The starting design was a 94-residue helical minibinder set against an N-acetyltransferase domain-containing protein.

Target sequence: MAVSDIEIRDDRAAGRLEGVTAGEVVGRIEYFVLEAPARALVPVHTIVEPAHEGQGIAGSLARELYGIARREGVTVAPLCPYVVKWAERHPDEAPAADPELLRAAKEWLVAHPGLF

Starting binder sequence: QNNDEFLLELILMVNSGEPFGFTEEQAEKAKKKIEEIEKKYPSEEIKEIIKKYREYLNSTPEEAEEKSEISIEIFEKLVELFKKETGKDYYDYF

Co-folded model of the target and the binder:
Amino acid sequence: MAVSDIEIRDDRAAGRLEGVTAGEVVGRIEYFVLEAPARALVPVHTIVEPAHEGQGIAGSLARELYGIARREGVTVAPLCPYVVKWAERHPDEAPAADPELLRAAKEWLVAHPGLF
Amino acid sequence: QNNDEFLLELILMVNSGEPFGFTEEQAEKAKKKIEEIEKKYPSEEIKEIIKKYREYLNSTPEEAEEKSEISIEIFEKLVELFKKETGKDYYDYF
């Protein structure tokens, strides 16, 4: 099946969750790790290369991001619009982040202009 | 239709920008990109959305909490327009 052609790789040091096909990155979620008040993955950008649109890549990346957070025992505190709305559509896979955590993520990003 | 390709480009731009926390340099790049999209997509619905997005890009970091909801609102409007123009659910498509 063509589904097995897409590999998802987490480059934690760079803060990128990448979808790869045939050795090429075809989409990614860019995130940072918030340490306080609790540890969270904070997706900021969701990007799919135009030539690969229409393949559900962004949804696969969002699902894997929540899977990674679950396996690590941390929260996803989404800021990018795609992941925010994806999570609302998948409440059984995407537990809501505490409002305090979302506020802390926003404040951190405001304090670090140019990070993305 | 050509509109669905144009809408996908605009949606991608909204998802690839982080307006709160923008430096002046990043904000100017986003405004230039908006100008390119205005030339490509003359629909009145898109003009209204771009106007709101441009106002968002001009906001200050101190307005960030209030402004964070604006990008989500713009994204929702674009997703609704995408469904209207194409019949497709953007969340299953993208």

The binder's first helix lay against the target's strand at His45 to Ile47, and the following loop reached Leu109. Its fourth helix crossed target Pro81 to Lys85, while its tail met the backbone from Gly54 to Ala58. All structures and binding outcomes here were computed rather than measured, so they are predictions only. Edits always refer to the binder, and the residues they contact belong to the target.

## Variant 1

Ile72Gln replaced a residue resting on Pro81, Val84 and Lys85. Phe94Tyr changed the terminal ring, which lay against Val48, Ala58 and Tyr82. With these edits, the modelled complex seemed more loosely bound, and the starting design remained the current lead.

Tyr94 hydrogen-bonded to the backbone of Thr46 and Val48, but Gln72 lost Lys85, and binder Leu12 and Ser16 left Ile47. The lost packing may have outweighed the new bonds.

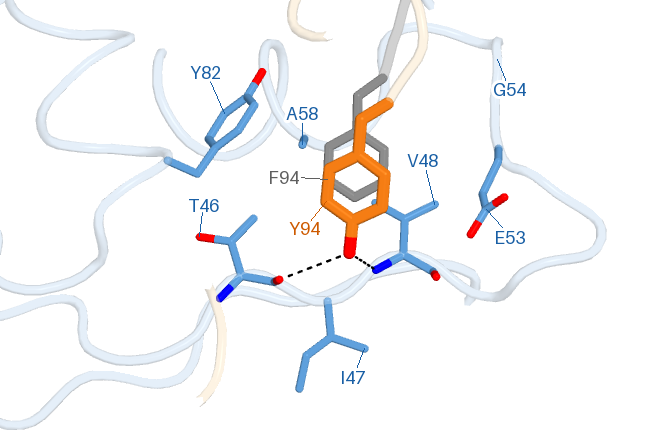
Phe94Tyr near Thr46, Val48, Ala58 and Tyr82, with the old side chain gray, the new one orange and target residues blue. Only one of the repeated predictions is pictured each time, with dashes for its possible hydrogen bonds; the text goes by what most predictions agree on, which may be fewer bonds.

## Variant 2

This variant combined Ser16Ile, Phe20Tyr and Glu76Asn. Ser16 had touched His45 and Ile47, Phe20 had packed against Leu79, Lys106 and Leu109, and Glu76 had formed a salt bridge with Lys85. The predicted association was disfavored relative to the current lead.

Ile16 lost Ile47, Tyr20 shifted to Leu109 and Val110, and Asn76 offered Lys85 a neutral hydrogen bond. Giving up the charge pair was one plausible cost.

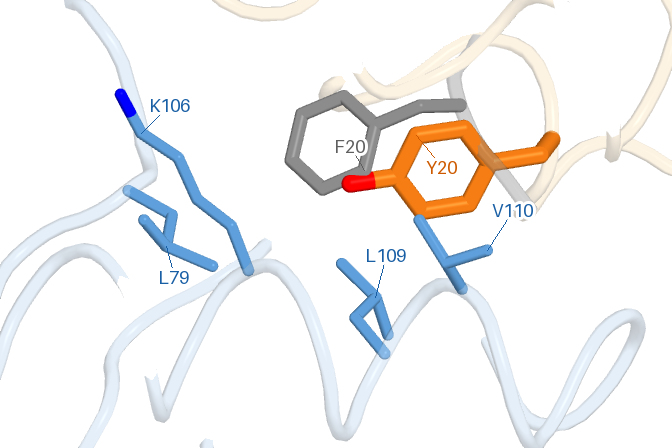
Phe20Tyr among Leu79, Lys106, Leu109 and Val110.

## Variant 3

Leu12Ser removed a side chain lying on Ile47, Ser71His enlarged one that grazed Pro81, and Ile72Gln again changed the contact with Pro81, Val84 and Lys85. Predicted binding was judged better, and this variant became the current lead.

His71 settled against Pro81, while Gln72 hydrogen-bonded to that proline's backbone and still packed on it and Val84. Ser12 only brushed Glu53. The fuller engagement of Pro81 may have helped, since Gln72 had lacked this bond in variant 1.

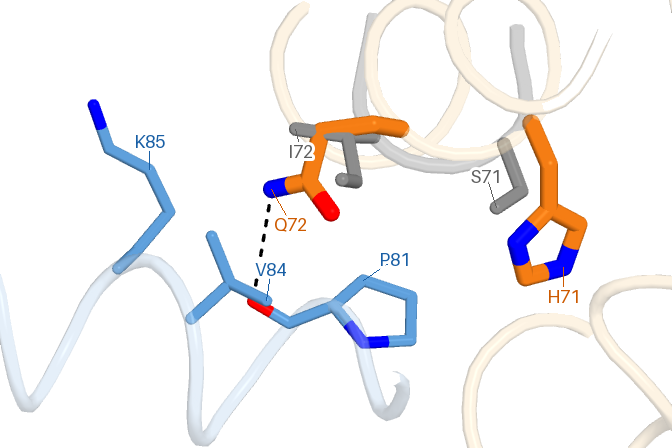
Ile72Gln and Ser71His beside Pro81, Val84 and Lys85.

## Variant 4

Gly17His added a side chain where the binder skimmed Val44 and His45. Phe94Tyr revisited the ring on Val48, Glu53, Ala58 and Tyr82. This variant was expected to bind more tightly than the current lead, and both edits were carried forward.

Tyr94 kept those neighbors, added Thr46 and hydrogen-bonded to the Val48 backbone. His17 made little contact, although binder Gly21 and Gln26 regained bonds to Gly114 and Phe116. Given variant 1, any benefit from tyrosine probably depended on its setting.

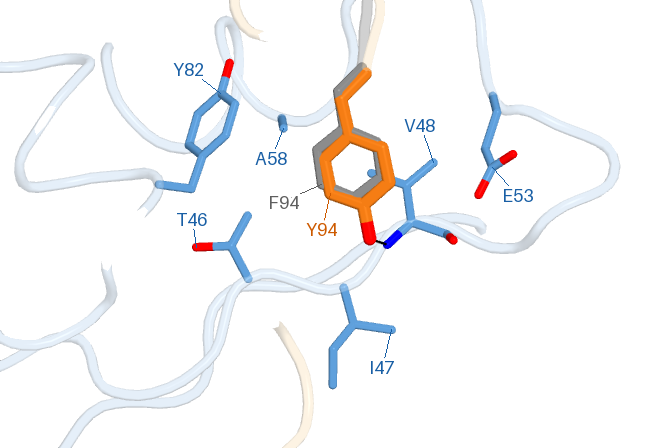
Phe94Tyr among Thr46, Val48, Glu53, Ala58 and Tyr82.

## Variant 5

Pro19Ile replaced a proline on Leu109. Tyr93Gln replaced a residue that packed on Glu53 and Gly54 and made backbone hydrogen bonds with Gly54, Gln55 and Gly56. With this pair, the modelled complex seemed far more loosely bound, and neither edit was kept.

Ile19 found no stable partner, and Gln93 lost the backbone bonds. The ring may have held the tail in place for those bonds, while proline may have stiffened its own loop.

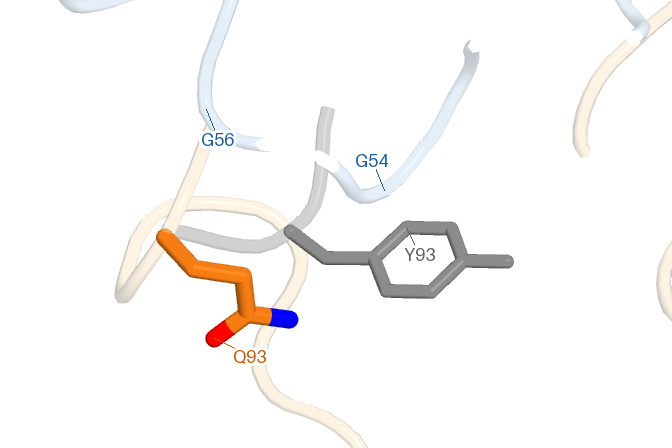
Tyr93Gln near Gly54 and Gly56, with the old binder laid onto the new pose.

## Variant 6

The edits were Glu18Asn, Ala64Ile and Glu76Asp. Glu18 had bonded to His45 and Phe116, Ala64 had hardly reached Lys106 and Val110, and Glu76 had paired with Lys85. The predicted association was favored over the current lead, which this variant replaced.

Ile64 packed against Lys106, Glu107 and Val110, and neighboring binder Glu65 gained a salt bridge to Arg103. Asn18 lay against Val44 and Phe116, and Asp76 preserved the charge pair. The larger hydrophobic side chain at 64 plausibly filled a gap, though it was not tested alone.

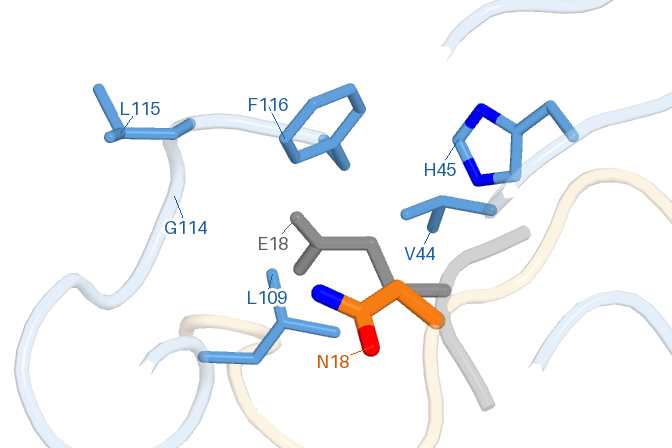
Glu18Asn near Val44, His45 and Phe116.

## Variant 7

Leu8Phe changed a contact with Glu53, Phe75Tyr altered the ring on Pro81 and Tyr82, and Tyr94Phe removed the hydroxyl near Val48. Predicted binding was judged worse, leaving the current lead unchanged.

Phe8 and Tyr75 kept the same partners, and Phe94 stayed well packed without the Val48 bond. Binder Gln72 lost its bond to Pro81 and its contact with Lys85, suggesting that the added hydroxyl at 75 disturbed this patch.

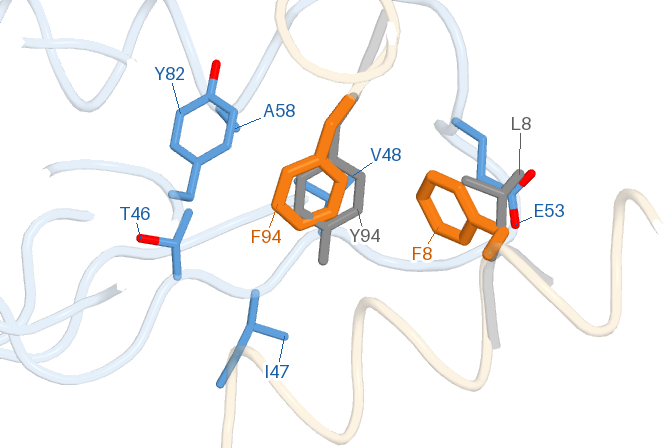
Tyr94Phe and Leu8Phe near Val48, Glu53, Ala58 and Tyr82.

## Variant 8

Asn15Glu changed a residue bonded to the Thr46 backbone, Phe75Tyr again altered the ring on Pro81 and Tyr82, and Asp89Ser replaced the salt-bridge partner of Arg89. This variant was expected to bind less tightly than the current lead and was dropped.

Glu15 bonded to His45, Thr46 and Tyr82, but Ser89 scarcely reached Arg89, and binder Glu65 lost Arg103. Gln72 again lost its Pro81 bond alongside Tyr75. Either that or the broken charge pairs could explain the decline.

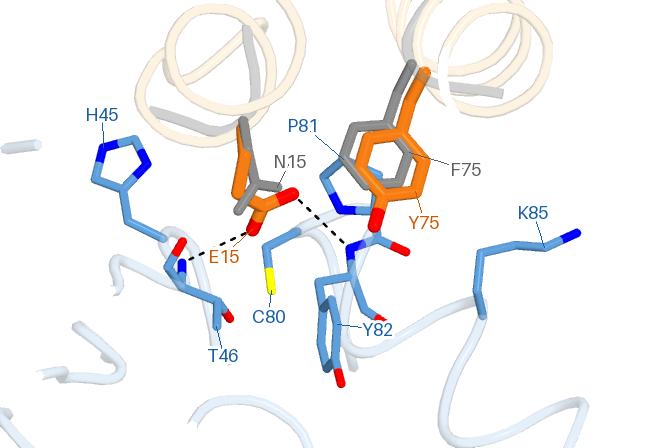
Asn15Glu and Phe75Tyr near His45, Thr46, Pro81 and Tyr82.

## Variant 9

This variant combined Val14Leu, Phe20Leu and Gly21Ile. Val14 had no lasting contact, Phe20 lay on Leu79, Lys106 and Leu109, and Gly21 shared a backbone bond with Gly114. The modelled complex seemed about as tightly bound, so the current lead stayed.

Leu20 covered Lys106, Leu109 and Val110, Ile21 reached Leu109, Pro113 and Phe116, and Leu14 grazed Pro81. The added hydrophobic packing may have been offset by lost hydrogen bonds, including that between binder Asn15 and Thr46.

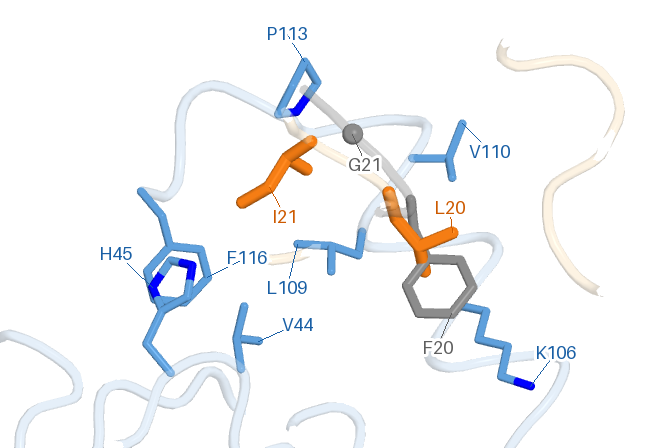
Phe20Leu and Gly21Ile near Lys106, Leu109, Val110, Pro113 and Phe116.

## Variant 10

Phe20Leu and Gly21Ile returned at the loop facing Leu109 and Gly114, now with Tyr91Ala. Tyr91 had packed against Tyr82, Lys85 and Arg89. The predicted association was favored, and this variant became the current lead.

Leu20 and Ile21 again covered the hydrophobic patch around Leu109. Ala91 kept a backbone bond to Tyr82, and binder Phe75 gained contact with Lys85. The difference from variant 9 lay in trimming Tyr91, retaining Val14, or both; the smaller residue may have let the helix settle.

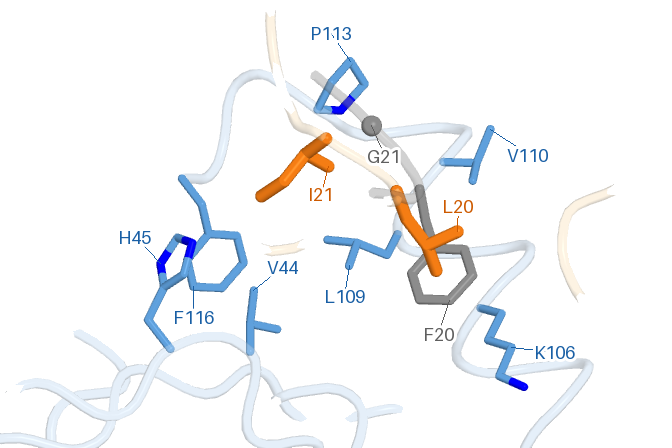
Phe20Leu and Gly21Ile beside Lys106, Leu109, Val110 and Phe116.

## Variant 11

Ile11Leu and Lys83Glu changed residues without persistent target contacts, while Ser16Ala changed one that brushed His45 and Ile47. Predicted binding was judged roughly equivalent, and the edits were not kept.

Glu83 formed a salt bridge with Arg89, Leu11 remained uninvolved, and Ala16 only skimmed His45. Binder Phe75 and Asp76 stopped packing on Lys85, which may have cancelled the benefit of the new charge pair.

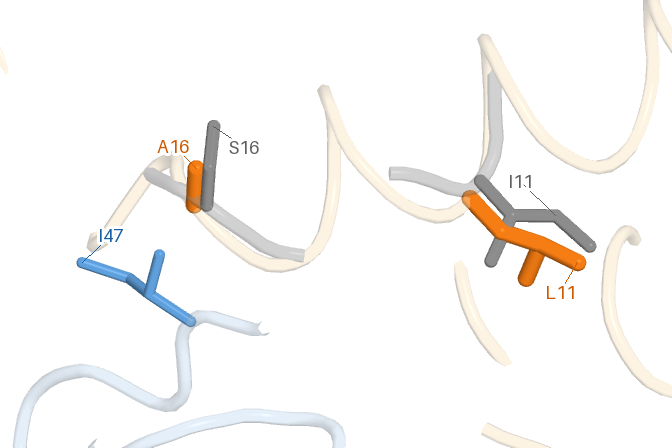
Ser16Ala and Ile11Leu shown with Ile47.

## Variant 12

Ser16Ala, at the edge of His45 and Ile47, was joined by Ala27Ile and Ile70Met, at positions with no regular target partner. This variant was expected to bind less tightly, so the current lead stood.

Ala16 again grazed His45, and neither Ile27 nor Met70 engaged the target. The contacts did not explain the result, though an effect on the binder's own packing was possible.

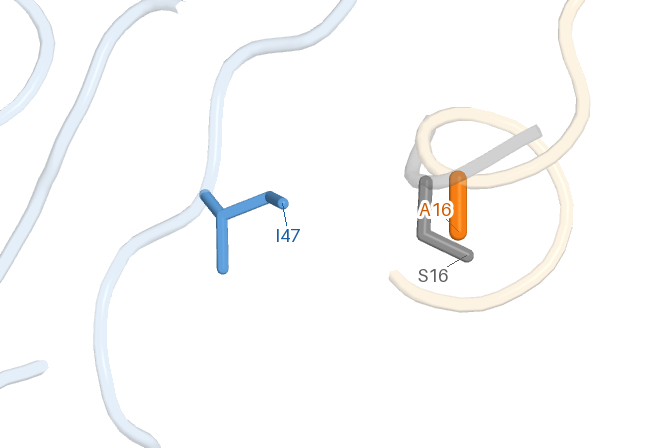
Ser16Ala shown with Ile47.

## Variant 13

The edits were Val14Leu, Gln72Gly and Phe75Leu. Val14 had brushed Pro81, Gln72 had bonded to Pro81 and packed on it and Val84, and Phe75 had covered Pro81, Tyr82 and Lys85. The modelled complex seemed much more loosely bound, and the variant was discarded.

Gly72 barely reached Lys85, Leu75 retained only that lysine, and Leu14 made no stable contact. Stripping the cover from Pro81 and Tyr82 was the likely cost, and glycine may also have destabilized the helix.

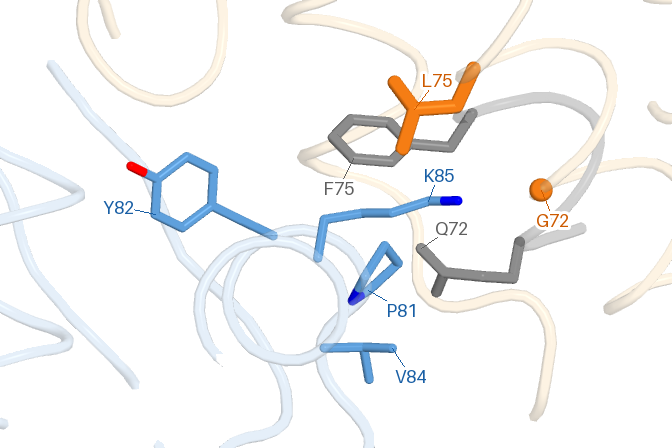
Phe75Leu and Gln72Gly facing Pro81, Tyr82, Val84 and Lys85.

## Variant 14

Phe75Arg replaced the ring on Pro81, Tyr82 and Lys85. Asp92Asn changed a residue loosely near Gly56, Tyr82 and His90, and Tyr93Gln changed the one bonded along Gly54 to Gly56. The predicted association was strongly disfavored relative to the current lead, which was retained.

The binder adopted a different pose. Arg75 paired with Glu30 but sat near the like-charged Arg28, while Asn92 and Gln93 ended up by Leu115. Losing both aromatic side chains probably undermined the original placement.

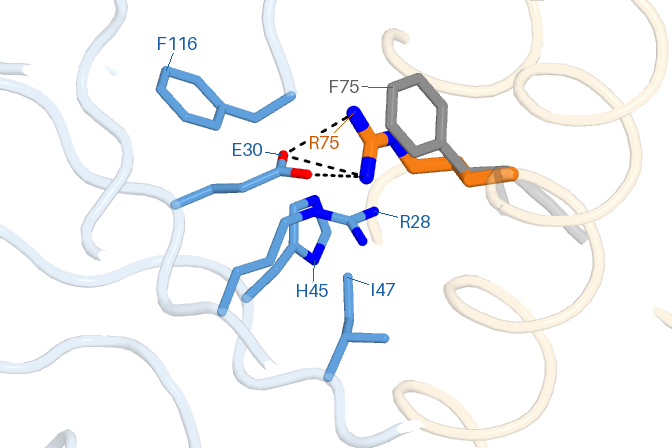
Phe75Arg near Arg28, Glu30 and His45, with the old binder laid onto the new pose.

## Variant 15

Gln72Leu replaced the amide bonded to Pro81. Tyr94Trp enlarged the ring that bonded to Val48 and lay against Glu53, Ala58 and Tyr82. Predicted binding was judged far worse, and neither edit was kept.

Leu72 still packed on Pro81 and Val84, and Trp94 kept its neighbors, but both side-chain hydrogen bonds disappeared. Those losses, perhaps with crowding by the larger ring, may have contributed, although the contacts did not fully explain so large a drop.

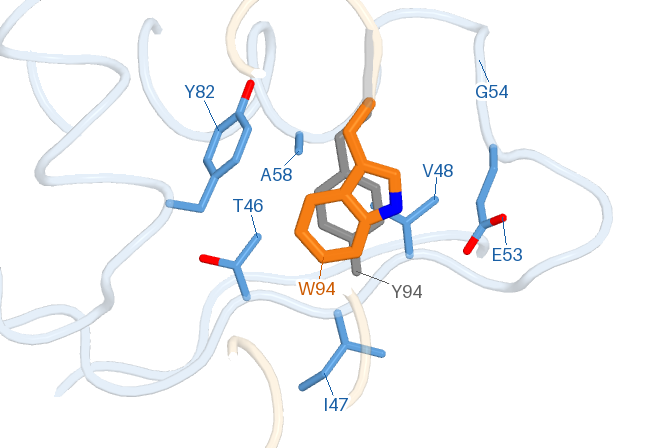
Tyr94Trp among Thr46, Val48, Glu53, Ala58 and Tyr82.

## Variant 16

His71Ser shortened a residue that now only grazed Pro81. Tyr94Gln removed the ring from among Val48, Glu53, Ala58 and Tyr82. This variant was expected to bind far less tightly than the current lead and was set aside.

Ser71 remained marginal. Gln94 made backbone bonds with Ile57 and Ala58 but lost Tyr82 and the Val48 bond, suggesting that a flexible amide filled this site poorly.

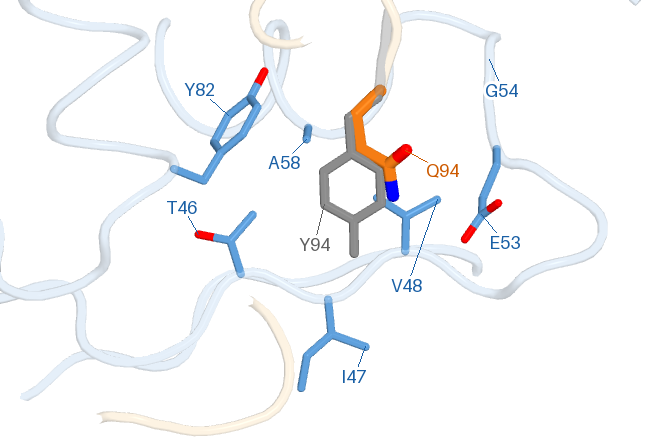
Tyr94Gln near Val48, Glu53, Ala58 and Tyr82.

## Variant 17

Glu65Ser replaced the salt-bridge partner of Arg103 and Lys106, and Tyr94Phe removed the hydroxyl bonded to Val48. With these edits, the modelled complex seemed about as tightly bound, and the current lead stayed.

Ser65 hardly touched Lys106, while Phe94 retained the packing against Val48, Glu53, Ala58 and Tyr82. The ring therefore appeared to matter more than its hydroxyl, and the salt bridges at 65 seemed dispensable here.

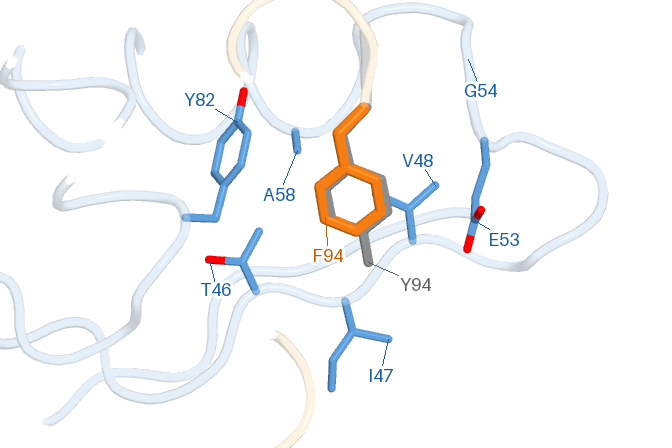
Tyr94Phe among Val48, Glu53, Ala58 and Tyr82.

## The best design

Variant 10 was the best overall, with a confidently modelled interface and far better predicted binding than the start. It carried Leu12Ser, Gly17His, Glu18Asn, Phe20Leu, Gly21Ile, Ala64Ile, Ser71His, Ile72Gln, Glu76Asp, Tyr91Ala and Phe94Tyr.

Final binder sequence: QNNDEFLLELISMVNSHNPLIFTEEQAEKAKKKIEEIEKKYPSEEIKEIIKKYREYLNSTPEEIEEKSEIHQEIFDKLVELFKKETGKDYADYY

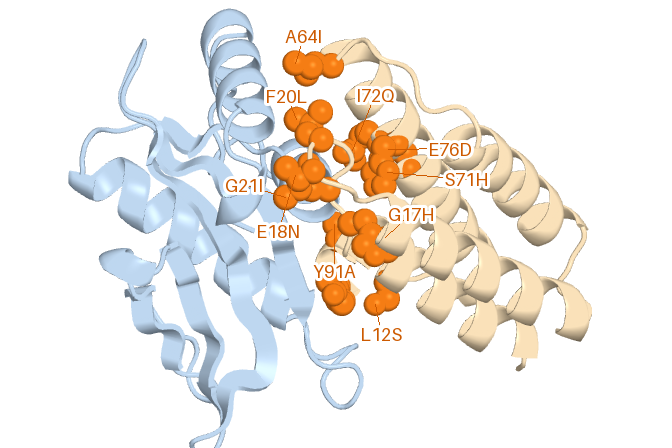
The final complex, with the target pale blue, the binder pale orange and side chains that differ from the start as orange spheres.

## What the target wants

Because edits came in groups, each preference is an inference. The predictions favored an aromatic tail, with binder Tyr93 along target Gly54 to Gly56, and tyrosine or phenylalanine at 94 between target Val48, Ala58 and Tyr82. At the target's Pro81 helix, they favored binder Phe75 beside Gln72, whose amide could reach the backbone.

Around target Lys106, Leu109, Val110 and Phe116, the predictions favored aliphatic side chains at binder positions 20, 21 and 64. Binder Asn15 and Asn18 supplied bonds to the target backbone, and a small residue sufficed at 91. Acids at binder positions 76 and 89 complemented target Lys85 and Arg89, although extra salt bridges did not reliably help.

The predictions disfavored variants with glutamine at 93, glutamine or tryptophan at 94, glycine or leucine at 72, and tyrosine, leucine or arginine at 75. On the whole, they favored preserving well-fitted rings and the backbone bonds around them over simply adding contacts.